Substitutions in a minibinder against an acetolactate synthase small subunit

The binder covered a surface formed by a helix, a neighboring strand and the C-terminal stretch of the acetolactate synthase small subunit from Kytococcus. Structures and changes in binding all came from computation, and nothing was measured at the bench.

Target sequence: MKRHALSVTAENHPGVLTKVCGLFATRDANIQYLAAAPTLQKGVSHMTIVVRANDQFDVEDLITHVEQVPHVVAVEAIDDVDAVATELQTTADRAPRTVGSLTQRAF

Starting binder, 86 residues: SSDEVDLVVEEDDDEINVYVELDDRDGAVDILQVLLSVAEENRDYAEIERILLSEDDDGNYNIYMKLVRTDKKSSNFVIDLFRYLQ

In the starting model, the binder's strand 3 paired with the target's strand through backbone hydrogen bonds from I51, L53 and E55 to target A36, L34 and Q32. Binder helix 1 reached target P14, L17 and N30, while strands 1, 2 and 4 met the C-terminal stretch. All substitutions were in the binder, and each variant was compared with the template, the best design up to that point.

1. R25L, in helix 1, lowered predicted affinity. The arginine had lain against target N30 and hydrogen-bonded to it, whereas leucine touched target I31 instead. The binder shifted, and its E40 left target P14. Giving up a polar contact for a purely nonpolar one may have loosened the helix. The starting design remained the template.

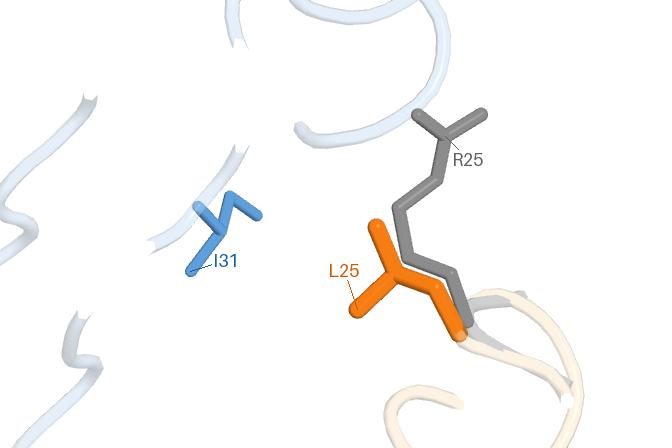
R25L near target I31, with the old binder laid onto the new pose, the old side chain in gray, the new one in orange and target residues in blue. In every panel, a dashed line is a polar contact in that particular model; the text counts only contacts that most of the models share.

2. Predicted affinity was lower with L52R, in strand 3. Leucine had rested on target A35 and T91. Arginine still touched A35, hydrogen-bonded to T91 and formed a salt bridge with target D93, but binder I51 lost its packing against target A36 and binder Y64 left target P96. The new polar bonds apparently did not make up for the disturbed packing, and the template stood.

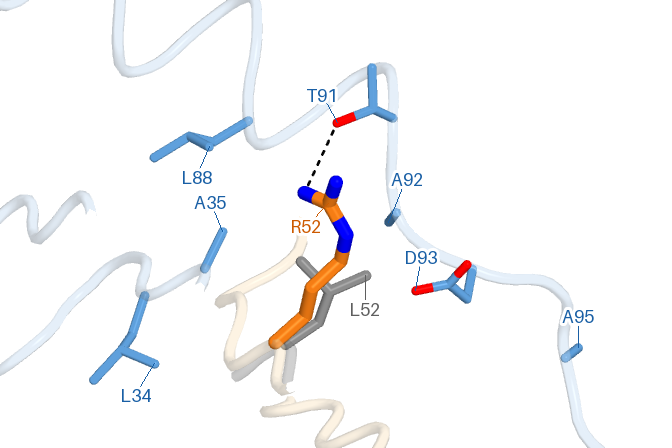
L52R with target A35, T91 and D93.

3. D6S in strand 1 and L85I in helix 2 together gave lower predicted affinity. Serine lost the aspartate's contact with target T103, while isoleucine reached target F107, which leucine had not steadily touched. Either substitution could have been responsible, and neither was kept.

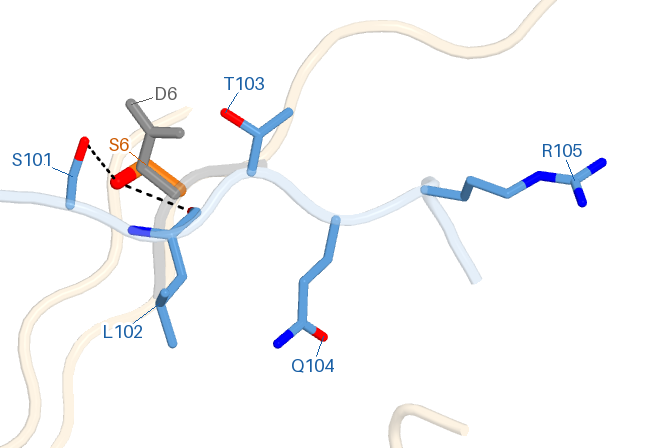
D6S beside target L102, T103 and Q104.

4. The helix 1 pair R25N and L32D reduced predicted affinity. The short asparagine lost the hold on target N30. Binder L32 had only grazed target C21 and L34; the aspartate lay against target T18, the binder moved, and its L36 left target L17. Both the lost bond and a charge near nonpolar surface were plausible costs. The pair was dropped.

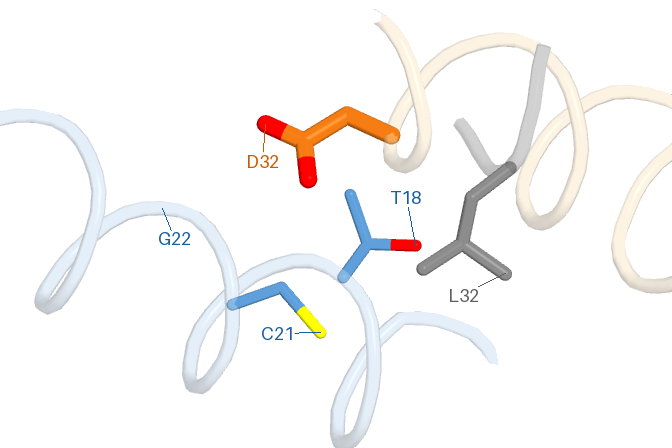
L32D near target T18, C21 and G22, with the old binder laid onto the new pose.

5. D26E, in helix 1, raised predicted affinity. Neither side chain made steady contact with the target, so the contacts did not explain the gain, although glutamate generally suits a helix better than aspartate does. This variant became the template.

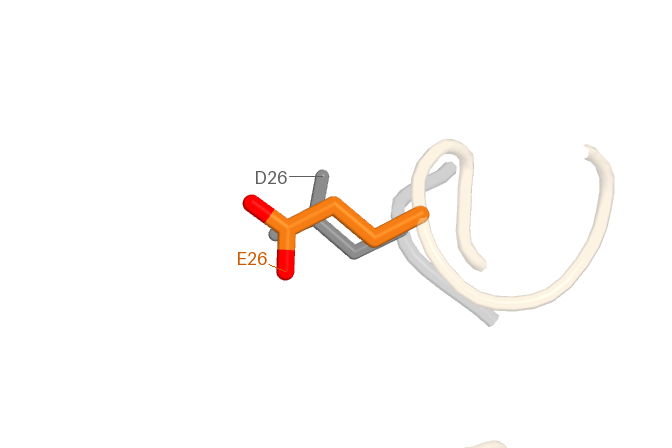
D26E, with no target residue close enough to be drawn.

6. With I51V, in strand 3, predicted affinity was about the same. The smaller valine lost side-chain contact with target A36 but preserved the backbone hydrogen bond to it, suggesting that strand pairing mattered more here than the extra methyl group. The template kept isoleucine.

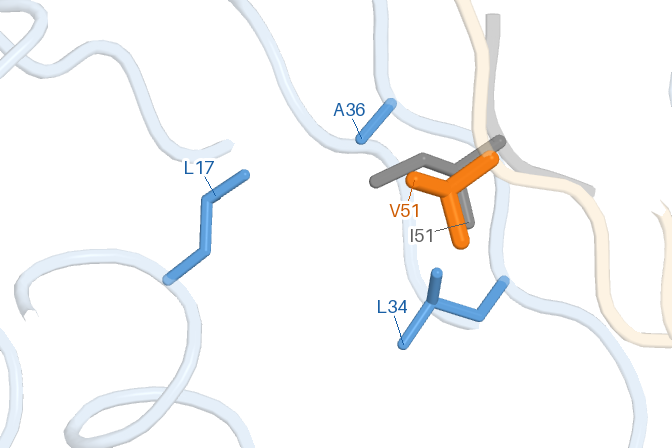
I51V with target L17, L34 and A36.

7. Combining V9I in strand 1 with Y64L in strand 4 made predicted affinity far lower. Valine had only brushed target Q104, while the tyrosine had lain against target P96. The variant could not be placed reliably on the target, so its contacts were unknown. Loss of the aromatic ring against proline was a possible cause, but V9I could not be excluded. Both were discarded.

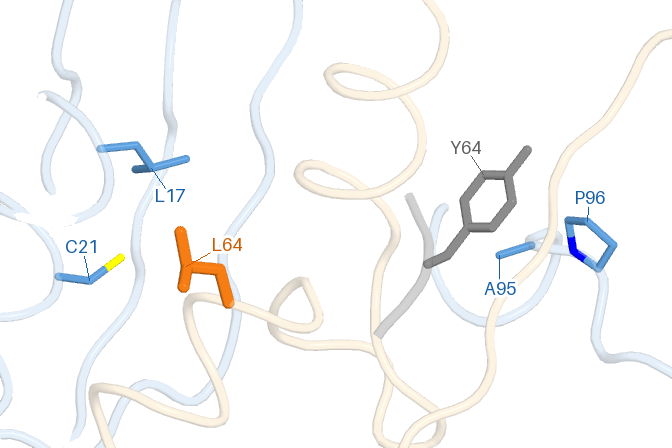
Y64L near target A95 and P96, with the variant laid onto the earlier design's pose.

8. Predicted affinity was higher with N62H in strand 4 and F82R in helix 2. Histidine touched target R97, as asparagine had. The phenylalanine had made no steady target contact, but arginine reached target F107, a ring that can accommodate both its long chain and its positive charge. Binder R25 also gained a hydrogen bond to target N30 as binder Y61 lost one. The two substitutions could not be credited separately, and both entered the template.

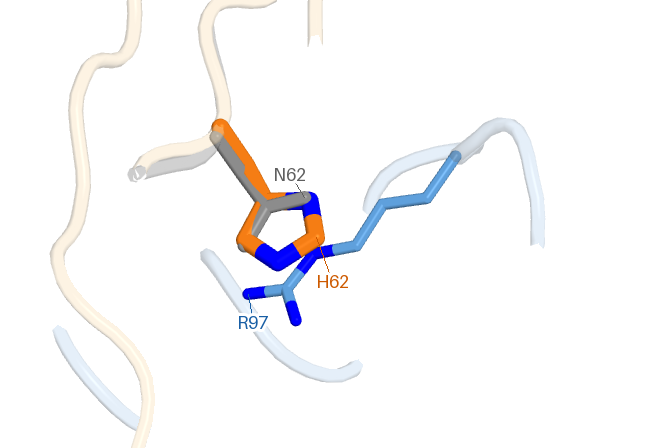
N62H beside target R97.

9. L52Q lowered predicted affinity. In this template, leucine touched target A35, T91 and A92, whereas glutamine retained only T91. Binder I51 also lost its packing against target A36, as it had with L52R. This small, largely nonpolar patch seemed to prefer a hydrophobic partner, and leucine stayed.

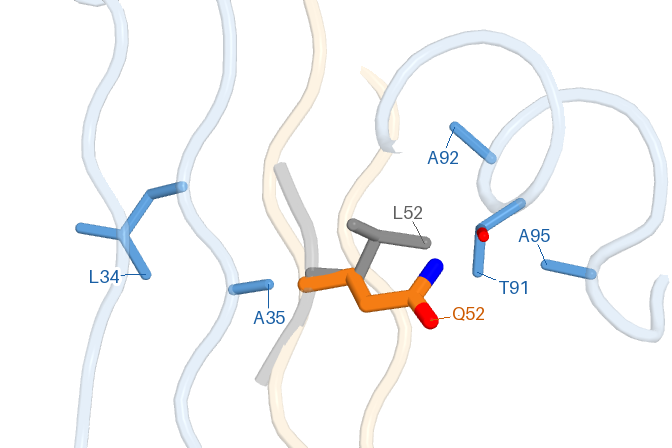
L52Q with target A35, T91 and A92.

10. V8T, in strand 1, left predicted affinity essentially unchanged. Valine had made only glancing contact with target T98 and Q104. The similarly shaped threonine settled against T98, while binder L52 lost target A92. The position appeared to tolerate a hydroxyl group without profiting from it, and the template was retained.

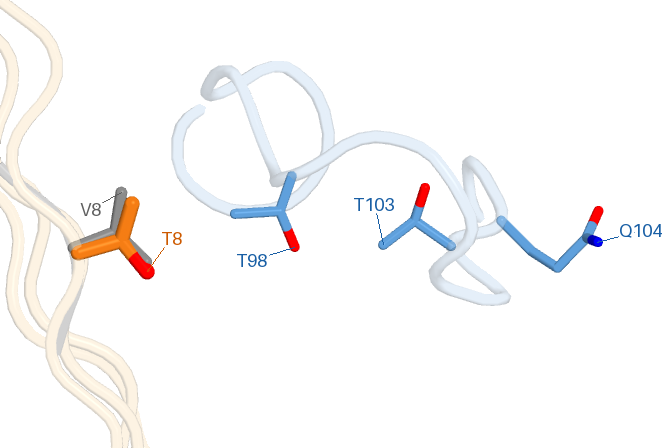
V8T near target T98, T103 and Q104.

11. E40L in helix 1, together with E55D in strand 3, gave far lower predicted affinity. Leucine still touched target P14 but could not replace the glutamate's hydrogen bond to the backbone of target G15. Aspartate kept the contacts with target Q32 and the salt bridge to target R52. The lost bond was the more visible defect, though a shorter acid at 55 might also have strained the interface. Neither was adopted.

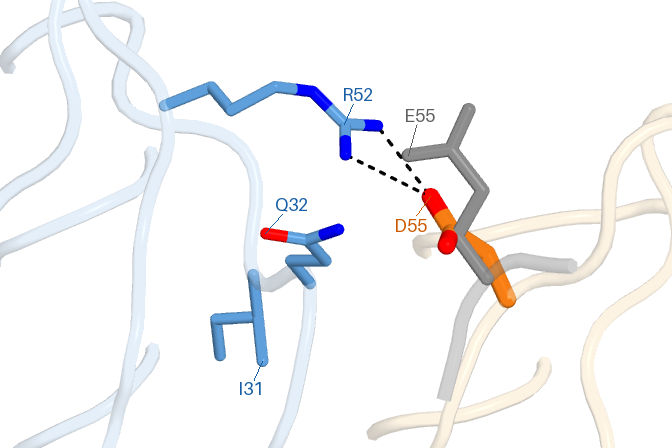
E55D with target I31, Q32 and R52.

12. Predicted affinity was also far lower when E40R accompanied E55D. Arginine touched target P14 without bonding to G15. This time the aspartate kept target Q32 but lost the salt bridge to target R52, and the binder shifted. Because this variant and the last both removed E40 and shortened E55, they did not reveal which glutamate mattered more. The template kept both.

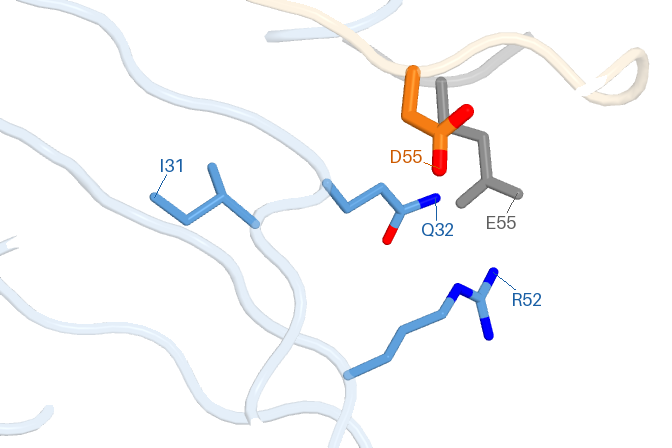
E55D, from the variant also carrying E40R, near target Q32 and R52.

13. I51V with L52D decreased predicted affinity. Valine again held the backbone bond to target A36 without the side-chain contact. Aspartate scarcely reached target L34, A35 and T91, giving up leucine's packing. Since I51V alone had been neutral on an earlier template, the short, charged residue at 52 was the likelier cause. The variant was set aside.

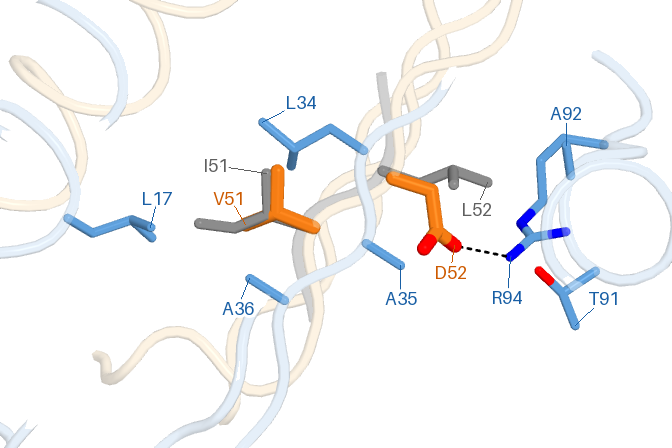
I51V and L52D with target L34, A35, A36 and T91.

14. I51V alone, now on the template carrying N62H and F82R, made no appreciable difference to predicted affinity. The backbone bond to target A36 again survived the loss of side-chain packing. This strengthened the case against L52D in the preceding variant, and the template was unchanged.

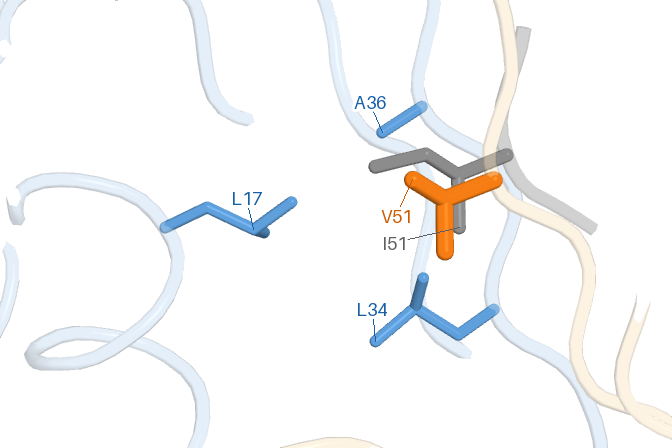
I51V by itself, near target L17, L34 and A36.

15. R25Y increased predicted affinity. Arginine had touched and hydrogen-bonded to target N30; tyrosine lay against both N30 and I31 and hydrogen-bonded to the I31 backbone. A long side chain offering both packing surface and a polar tip seemed to suit this site, which would also fit the lower predictions for the leucine and asparagine variants. R25Y was carried forward.

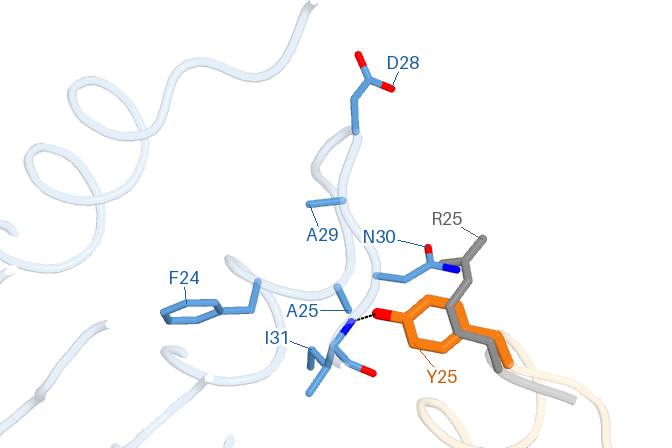
R25Y with target A25, N30 and I31.

16. Q33P, in helix 1, made predicted affinity far lower. Glutamine had hydrogen-bonded to the backbone of target T18, and proline merely touched that residue. The binder shifted, losing the bond from its E40 to target G15 and the contacts of its R43 and I51 with target P14 and A36. Proline lacks the amide hydrogen that a helix needs and probably distorted this one. It was not kept.

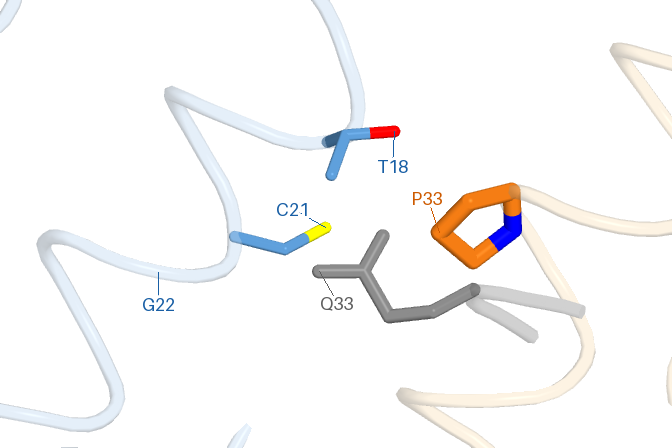
Q33P near target T18, C21 and G22.

17. Predicted affinity held about level with E21Q in strand 2 and I51V. Glutamine gave up the glutamate's salt bridge to target R97 and only skimmed target T98, while valine retained the backbone bond to target A36. The salt bridge therefore appeared dispensable. The template stayed as it was.

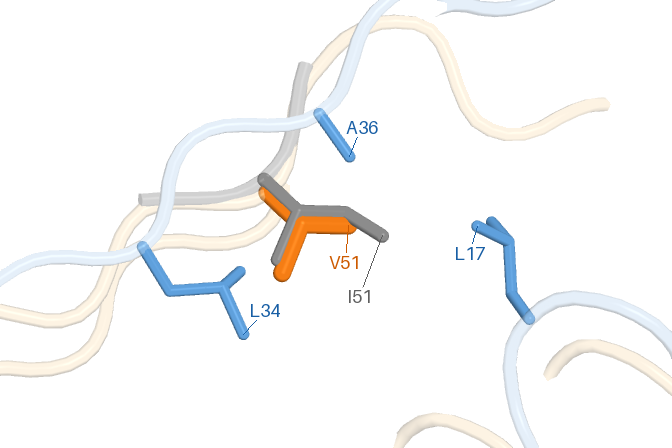
I51V, from the variant also carrying E21Q, with target L17, L34 and A36.

18. L53F, in strand 3, left predicted affinity much the same. Phenylalanine preserved the backbone bond to target L34 and added contact with target I31, while binder Q33 lost its bond to target T18. There was apparently room for the ring but no net benefit, so leucine remained.

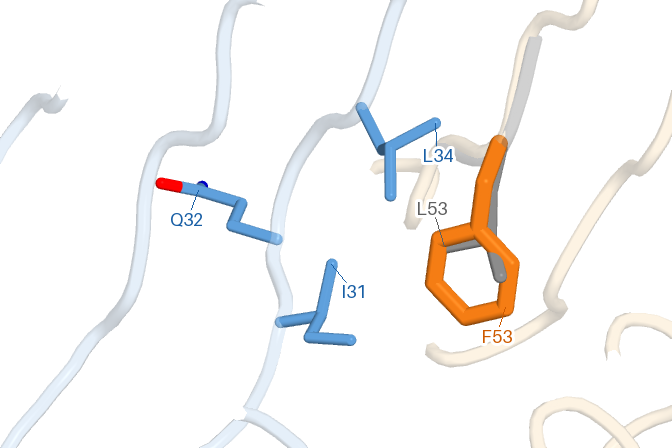
L53F with target I31, Q32 and L34.

19. L7I in strand 1 and Q33L in helix 1 together gave higher predicted affinity. Leucine 7 had hardly reached target R105, whereas isoleucine lay against target F107 and formed a backbone hydrogen bond with it. Leucine at 33 traded the bond to target T18 for contact with target C21, which binder L32 now touched too. Binder E10 also gained a hydrogen bond to target T98. Better strand pairing and hydrophobic packing could both have contributed, and both substitutions were kept.

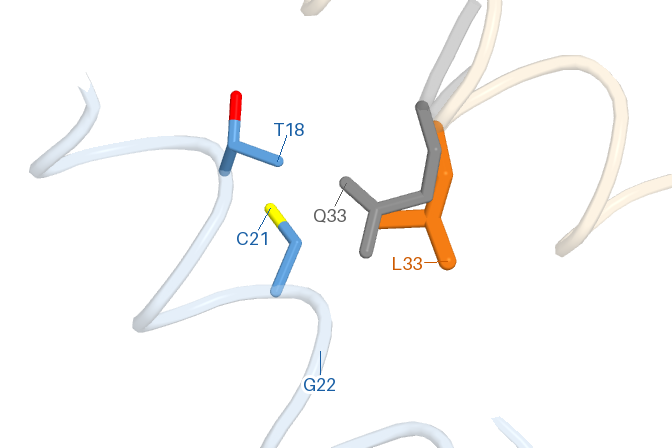
Q33L near target T18, C21 and G22.

This last variant was the best overall. It carried L7I, R25Y, D26E, Q33L, N62H and F82R, its interface was modelled with confidence, and its predicted affinity was far higher than that of the starting design.

Final binder: SSDEVDIVVEEDDDEINVYVELDDYEGAVDILLVLLSVAEENRDYAEIERILLSEDDDGNYHIYMKLVRTDKKSSNFVIDLRRYLQ

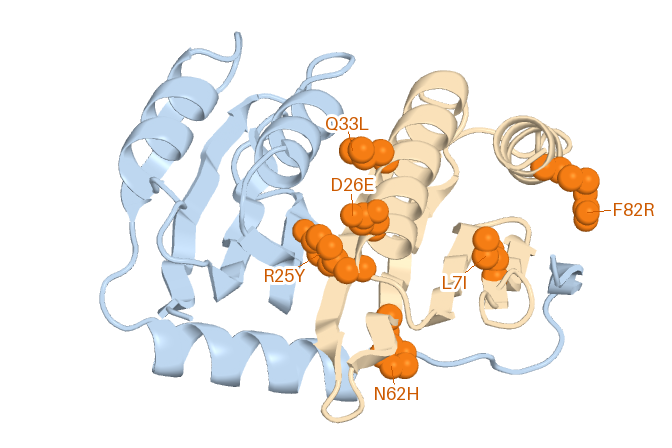
The whole final complex, with the target in pale blue, the binder in pale orange and the side chains that differ from the start as orange spheres.

The predictions favored a binder that paired with two target strands. Binder positions 51, 53 and 55 bonded through their backbones to target A36, L34 and Q32, and positions 7, 9 and 11 to target F107, R105 and T103. Valine at 51 and phenylalanine at 53 were tolerated. Position 52 did best with leucine against target A35 and T91, and worse with each polar or charged replacement tried.

Along binder helix 1, the predictions favored tyrosine at 25 for packing and hydrogen bonding at target N30 and I31, glutamate at 26, and leucines at 32, 33 and 36 over the target helix around C21. Binder I7, V9, V78, L81, R82 and L85 gathered around target F107, although the gains involving positions 7, 33, 62 and 82 were seen only in pairs. The predictions argued against proline at 33 and, with less certainty because the substitutions were paired, against a charge at 32 or replacing binder E40 near target P14, binder E55 at target R52, or binder Y64 against target P96.